Interviewer: The target is the nucleotide-binding protein CD630_34000: MKFVIVTGLSGSGKSETMRALEDMGFYCVDNLPPALITKFAELCYQPNSSIDKVALGIDIRGRKFFEALHESLNYLEKENYEYEMVYLDCNDDVLLKRYKMTRRNHPLAKDMQIPEGIKMERKIMEPLKELSTCIIDTTNMKPKDLKEEIKKIYSSGEDNPNLTISVVSFGFKHGILADADLVFDVRFLPNPYYVEELRAKTGDDKEVRDYVMNSKISEEFYVKLLDMIHFLVPQYIEEGKQHLVIGVGCTGGRHRSVTITNLIAEDLSNKGYRVVKKHRDSMLR

The starting design is a 91-residue minibinder: SSAREETIIEKLVAFYEQYMKLRRERREEGEGEGEEEEDRQFERMFFRLTDKLMPGVGGILRLLLWRRGVRLVDVTAEELRRLQREAVRRR

Backbone model:
């Protein structure tokens, strides 16, 4: 379990940080009151939880937020829940400019002017900065720079900061996938259409997947397919490609192509790539 | 198991109830502006979390929270009565 608490001054880039972590597969919860951190952590650390990476944004409002946060952090430490704190900082002049451009009120500036709200927030937040394991100064960062910094800190060894891979199943009878960069024809694999019980199902069904993959040809093809993809993706990253479309086609786009698309997408996602999966024709008759 | 599922459901209910307690305390301190949109955002986050941890129990949780007096923003009273009728029929 990776558990990251995102903190920092309002307007310093917390939202961009949360989005970057979400793009990396973190389950993100924003504006959580600090008093709820302990119950949220207990839910996430359940045995066999489907959540393995968590990012929390905390709500700084309320007169007792620091006391509640401190109590919650002490609980996490006592229960041996490992966590990391990231503090986002930015100098006051840049924060003021950011608030003026967005026309948003500072959370603490209801009864005072924005510069005074920023100074008050900085004073209140200083103990959190001291407790944080990572401090990121966003004063001279554009949103793109911040996203790259977050990726450096929290990436797996196979991170692809600028590439999105789309894995798309299609049926040749419904037309080729015209925008694909790579196309794999899998019509030579075992065809579930001729099995009555499987005909109405799709490659999302285990029975169909098992039928398609239960042959030496299917296994050998898939090994070679992954090997080629794993070789090509780093080359496209080096080239500066931002979007890669991998098309997998069978006759109808329901069984064999859906099966292989699901397997590719899972493998690439497990390796840390940003993957979008689409079954173009699986629901067509 | 059923006992493990009941424990997680109880923790989810307790999590939501603690949020509502904190919201009441914040109102008493005069910090309640923008409150309905915040509650809607928390409710959406909560049911996304529920779906991630225990797919398929969102309806049950809505009924449990409603019976405990929690006002849900994205659910109508008619929808809750329908869910309650369905639960009784299964007995």
């Amino acid at each position: 379990m990776k558990f990251v608490i995102v903190t920092g001054l309002s307007g310093s880039g917390k939202s961009e940080t949360m989005r970057a972590l979400e793009d990396m597969g973190f389950y993100c919860v924003d504006n959580l009151p600090p008093a709820l951190i302990t119950k949220f952590a207990e839910l996430c650390y359940q045995p066999n939880s489907s959540i393995d990476k968590v990012a929390l944004g905390i709500d700084i409002r309320g007169r007792k937020f620091f006391e509640a946060l401190h109590e919650s952090l002490n609980y996490l430490e006592k229960e041996n829940y490992e966590y990391e704190m990231v503090y986002l900082d930015c100098n006051d002049d840049v924060l003021l400019k950011r608030y003026k451009m967005t026309r948003r009120n500072h959370p603490l500036a209801k009864d005072m002017q924005i510069p005074e709200g920023i100074k008050m927030e900085r004073k209140i937040m200083e103990p959190l900065k001291e407790l944080s394991t990572c401090i990121i100064d966003t004063t001279n960062m554009k949103p793109k720079d911040l996203k790259e910094e977050i990726k450096k800190i929290y990436s797996s060894g196979e991170d692809n900061p600028n590439l999105t891979i789309s894995v798309v199943s299609f049926g040749f009878k419904h037309g080729i996938l015209a925008d694909a960069d790579l196309v794999f024809d899998v019509r030579f694999l075992p065809n579930p259409y001729y099995v009555e019980e499987l005909r109405a199902k799709t490659g999302d069904d285990k029975e169909v997947r098992d039928y398609v993959m239960n042959s030496k040809i299917s296994e050998e093809f898939y090994v070679k397919l992954l090997d080629m993809i794993h070789f090509l993706v780093p080359q496209y990253i080096e080239e500066g490609k931002q979007h890669l479309v991998i098309g997998v086609g069978c006759t109808g786009g329901r069984h064999r192509s859906v099966t292989i698309t699901n397997l590719i997408a899972e493998d690439l996602s497990n390796k840390g790539y940003r993957v979008v999966k689409k079954h173009r024709d699986s629901m067509l008759r | 198991s059923s006992a493990r599922e009941e424990t997680i459901i109880e923790k989810l209910v307790a999590f939501y109830e603690q949020y509502m307690k904190l919201r009441r305390e914040r109102r008493e301190e005069g910090e309640g502006e923008g409150e309905e949109e915040e509650d809607r955002q928390f409710e959406r986050m909560f049911f996304r979390l529920t779906d991630k941890l225990m797919p398929g129990v969102g309806g049950i949780l809505r009924l449990l929270l409603w019976r405990r007096g929690v006002r849900l923003v994205d659910v109508t009273a008619e929808e809750l009565r329908r869910l309650q009728r369905e639960a009784v029929r299964r007995r």

Where do they meet?

Designer: Binder helices 1 and 2 cover a hydrophobic patch including the target's Y27, L36, F40, L43 and I51, with its charged D59 and R61 to one side. All structures and binding changes here are computed, not measured in the lab.

Interviewer: The binder's L49, in helix 2, rests against target Y27 and F40, and its backbone hydrogen-bonds to Y27. Could L to I at position 49 boost binding?

Designer: No, predicted binding falls sharply. Isoleucine touches target F40 and I51 but loses both Y27 contacts. Branching next to the backbone probably fits poorly here.

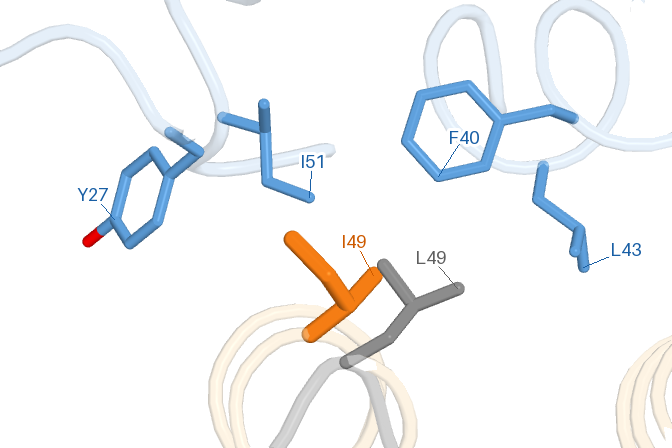
L to I at position 49, with the old side chain gray, the new one orange, and target Y27, F40, L43 and I51 blue. Each close-up shows one of several predicted models, with close polar atoms joined by dashes; the discussion ignores those that don't recur across predictions.

Interviewer: The binder's loop residue E31 grazes target G62 and R63. Is binding better or worse after E to K at position 31?

Designer: Neither, it's predicted to be similar. Lysine finds no lasting contact, suggesting this charge matters little in the starting design.

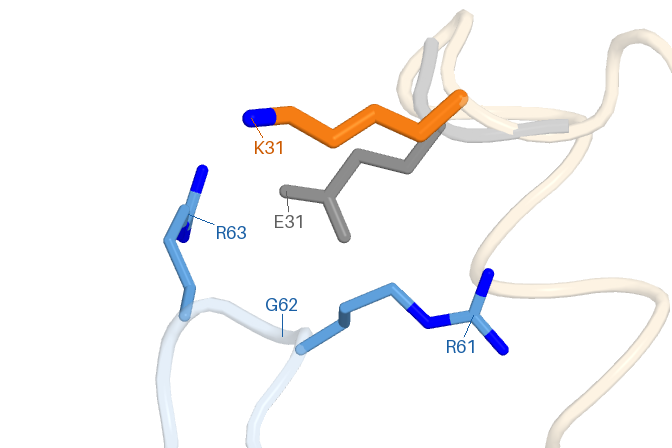
E to K at position 31, with target R61, G62 and R63.

Interviewer: In binder helix 1, F15 nestles among target L32, L36, K39, F40 and L43. How does F to Q at position 15 affect the bound state?

Designer: The modelled complex is greatly destabilised, with no reliable placement for the binder. A polar amide is probably a poor substitute for a ring in such hydrophobic surroundings.

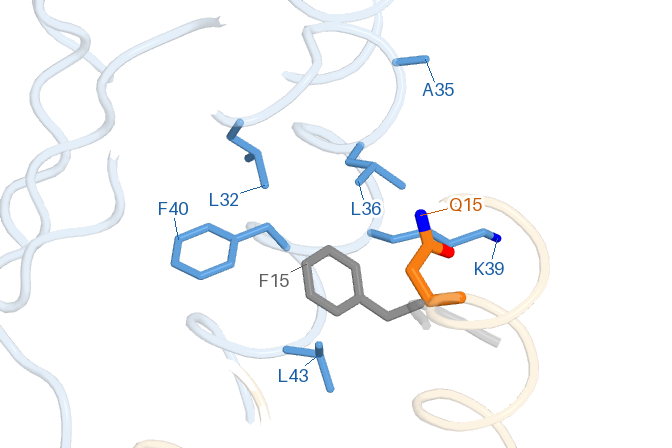
F to Q at position 15, overlaid on the earlier pose, with target L32, L36, K39, F40 and L43.

Interviewer: Assume L to Y at position 49, replacing the leucine against target Y27 and F40. Is binding predicted to drop?

Designer: Yes, steeply, and no trustworthy pose emerges. Tyrosine may be too bulky. Taken with isoleucine, it suggests a need for leucine's particular shape.

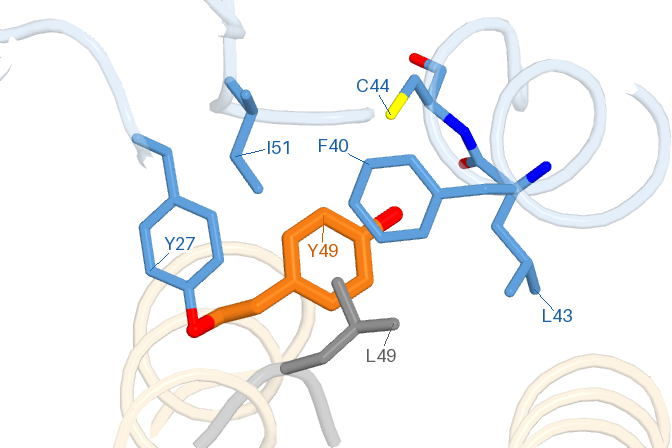
L to Y at position 49, with target Y27, F40, L43 and I51.

Interviewer: The binder's Q18, in helix 1, touches target L36 and K39 and hydrogen-bonds to the backbone of A35. With Q to Y at position 18, would it hold on more firmly?

Designer: No, far less firmly in the prediction. Tyrosine touches all three, but the hydrogen bond goes, and binder F15 and L22 lose target L32 and P33 respectively. The ring may unsettle its neighbours.

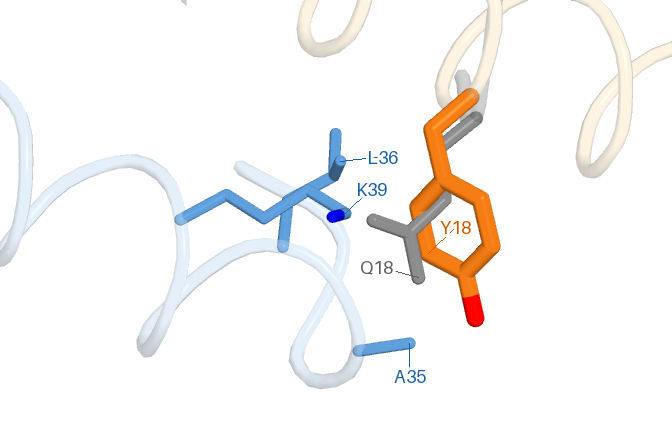
Q to Y at position 18, with target A35, L36 and K39.

Interviewer: Early in binder helix 1, R4 hydrogen-bonds to the backbone of target P47. Is R to L at position 4 an upgrade or a downgrade?

Designer: Neither; a predicted sideways move. Leucine only brushes target Q46, so that peripheral hydrogen bond seems dispensable.

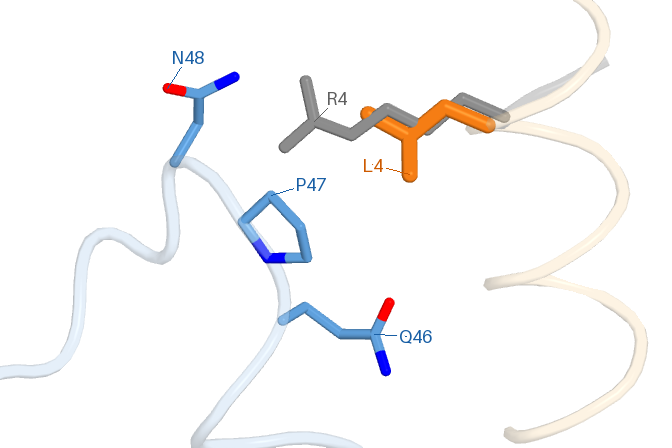
R to L at position 4, with target Q46, P47 and N48.

Interviewer: Could F to L at position 15, replacing the ring amid the target's hydrophobic patch, boost binding?

Designer: No, it's expected to reduce binding. Leucine keeps target L36 and L43 but loses L32, K39 and F40. Hydrophobicity without the ring's reach is apparently insufficient.

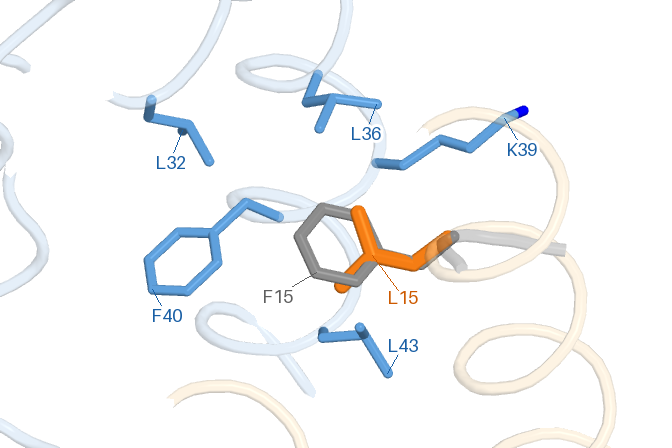
F to L at position 15, with target L32, L36, K39, F40 and L43.

Interviewer: In binder helix 2, R48 just reaches target Y27. Is binding better or worse after R to H at position 48?

Designer: Neither, the prediction is similar. Histidine lies against Y27 and hydrogen-bonds to it, but these added contacts bring no evident benefit.

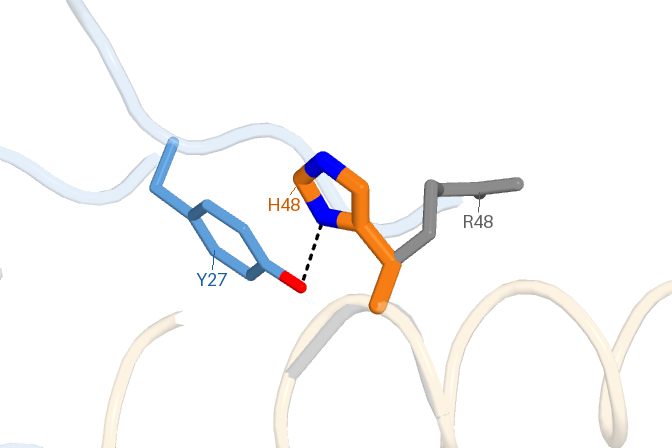
R to H at position 48, with target Y27.

Interviewer: The binder's Y19, in helix 1, leans on target L36. How would you characterise the impact of Y to E at position 19?

Designer: The computed bound state is severely destabilised, leaving the binder's position uncertain. The mutation probably strips cover from L36 and puts a charge beside a nonpolar surface.

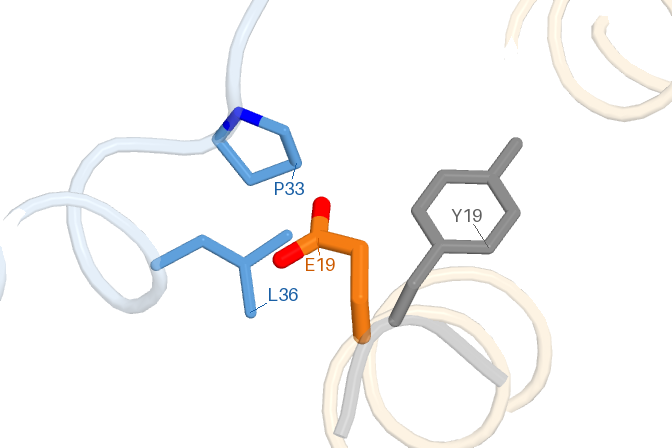
Y to E at position 19, overlaid on the earlier pose, with target P33 and L36.

Interviewer: In binder helix 1, K11 lies against target L43. Assume K to Q at position 11. Is binding predicted to drop?

Designer: Yes, it's predicted to drop. Glutamine hydrogen-bonds to target Q46 but leaves L43. Lysine's long hydrocarbon stem or its charge may be worth more than that bond.

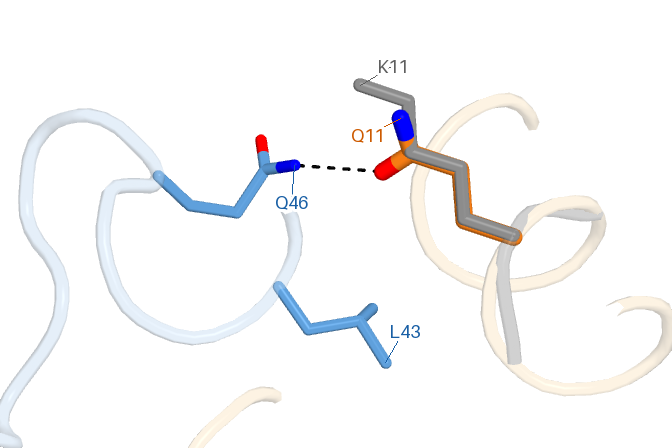
K to Q at position 11, with target L43 and Q46.

Interviewer: The binder's A14, also in helix 1, skims target K39. Would A to Y at position 14 give a firmer hold?

Designer: No, the modelled hold is weaker. Tyrosine presses against K39, while binder Q18 loses its contact with K39 and its hydrogen bond to target A35. Crowding may outweigh the contacts gained elsewhere with target R61.

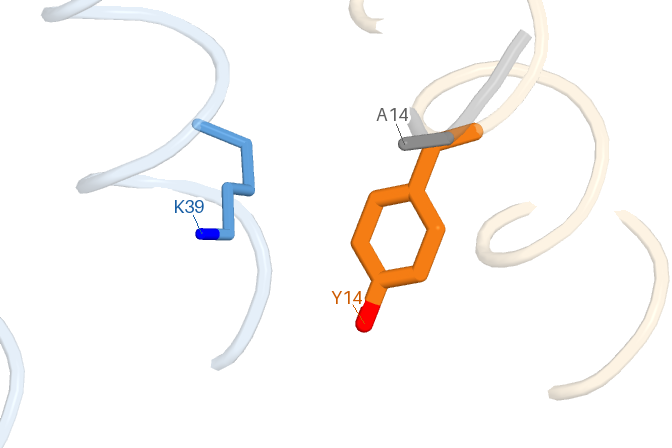
A to Y at position 14, with target K39.

Interviewer: So the start is still the running best. Its loop residue G34 has no consistent target contact. Is G to F at position 34 an upgrade or a downgrade?

Designer: A predicted upgrade, and it becomes the running best. Phenylalanine settles against target R61. Aromatic rings pair well with arginine's flat, charged end, which may explain the gain even as binder L22 loses target A35 and L36.

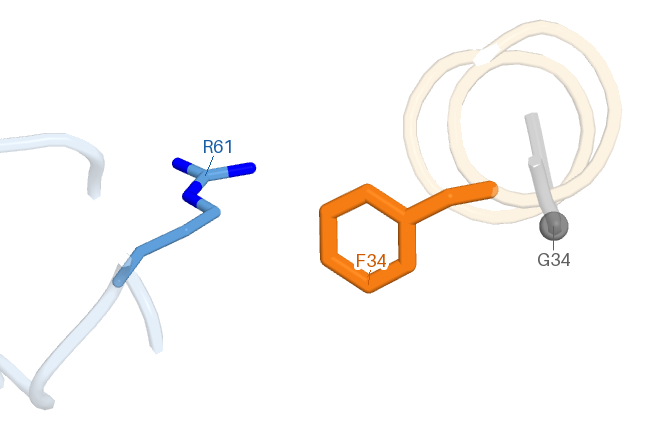
G to F at position 34, with the old binder overlaid on the new pose beside target R61.

Interviewer: With F34 carried forward, return to the binder's ring among target L32, L36, K39, F40 and L43. Could F to Y at position 15 boost binding?

Designer: No, computed binding falls. Tyrosine keeps all those contacts except L32. Its hydroxyl is probably awkward to bury in this patch.

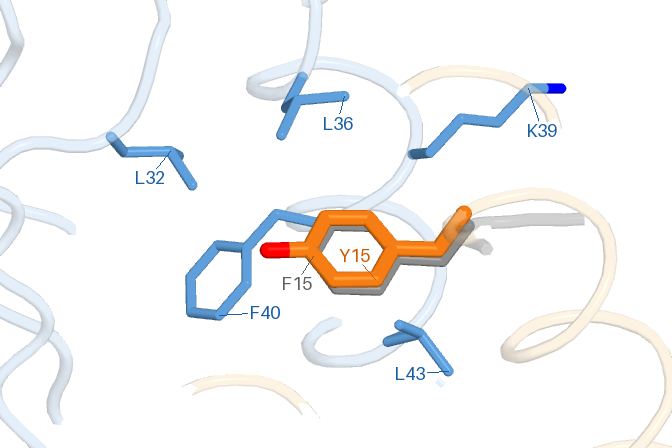
F to Y at position 15, with target L32, L36, K39, F40 and L43.

Interviewer: The binder's D39, in helix 2, has no regular partner on the target. Is binding better or worse after D to A at position 39?

Designer: Better, by prediction, so A39 joins F34 in the running best. Alanine has no partner either, while the salt bridge to target R61 passes from binder E38 to E37. The contacts don't clearly explain the gain. Alanine may steady the helix or ease repulsion in an acidic stretch.

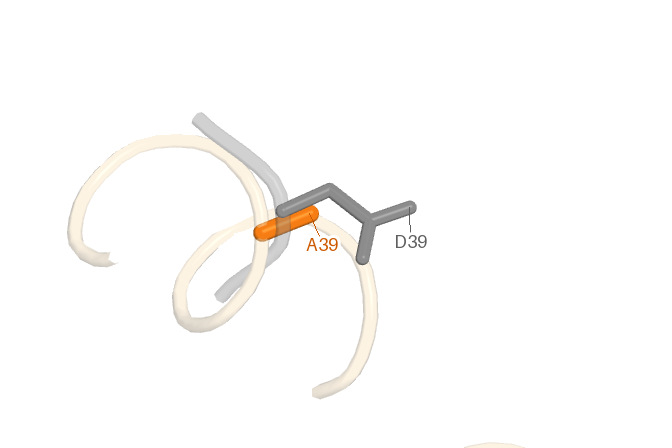
D to A at position 39, with no target residue near enough to draw.

Interviewer: In binder helix 2, Q41 lightly touches target N31 and R61. What does Q to R at position 41 do to the bound state?

Designer: It's predicted to be essentially unaltered, and the mutation isn't kept. Arginine contacts target N31, hydrogen-bonds to its backbone and forms a salt bridge with D59. Repulsion from the target's nearby R61 may cancel those gains.

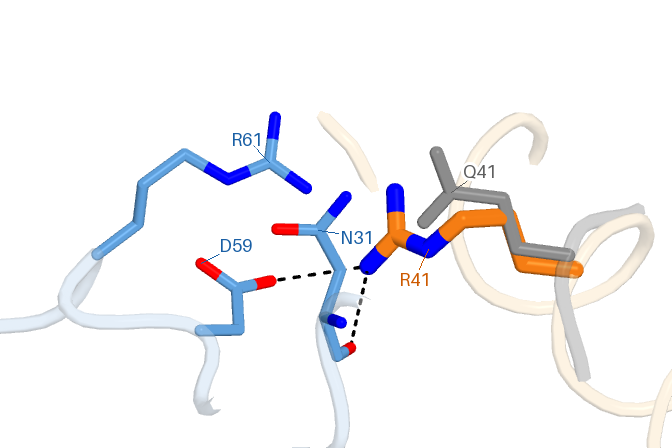
Q to R at position 41, with target N31, D59 and R61.

Interviewer: Assume a trial of K to T at position 11, replacing the lysine against target L43. Is binding predicted to drop?

Designer: Yes, predicted binding drops, although threonine keeps L43 and both touches and hydrogen-bonds to target Q46. Like glutamine, it is shorter than lysine and uncharged, so length or charge may be what counts.

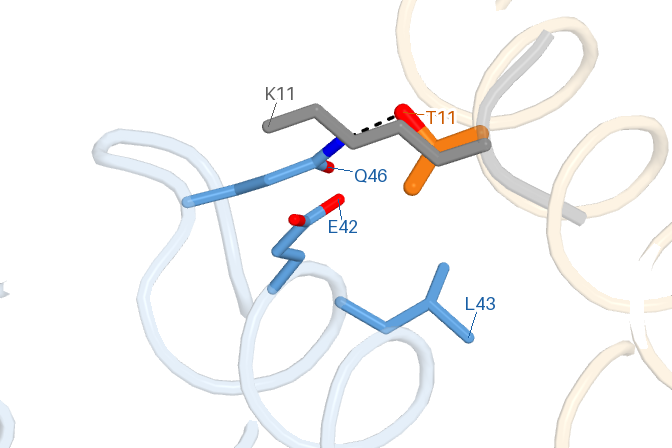
K to T at position 11, with target E42, L43 and Q46.

Interviewer: Which design is best overall?

Designer: The one combining G to F at position 34 with D to A at position 39: SSAREETIIEKLVAFYEQYMKLRRERREEGEGEFEEEEARQFERMFFRLTDKLMPGVGGILRLLLWRRGVRLVDVTAEELRRLQREAVRRR

Its predicted binding is far better than the starting design's, and its interface is modelled with confidence.

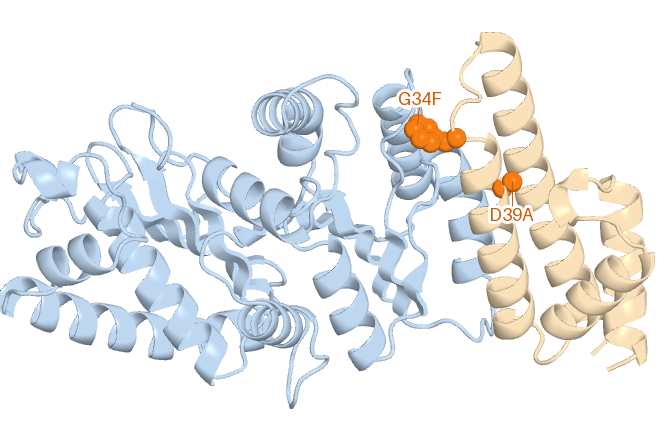
The final complex, with the target pale blue, the binder pale orange, and the changed side chains, F34 and A39, as orange spheres.

Interviewer: What does this target want from a binder?

Designer: The predictions favor a closely fitted hydrophobic core: phenylalanine at binder position 15 amid target L32, L36, F40 and L43, leucine at 49 against Y27 and F40, and tyrosine rather than an acid at 19 over L36. Around that core, they favor lysine at 11, a small residue at 14 and glutamine at 18. Further out, they favor an aromatic ring at 34 against target R61, and alanine over aspartate at 39.

They argue against shrinking the binder's F15 or making it more polar, reshaping L49, shortening and neutralising K11, or putting bulky rings at 14 and 18. Binder positions 4, 31, 41 and 48 tolerate the mutations tried, but an extra hydrogen bond or salt bridge does not by itself promise better predicted binding.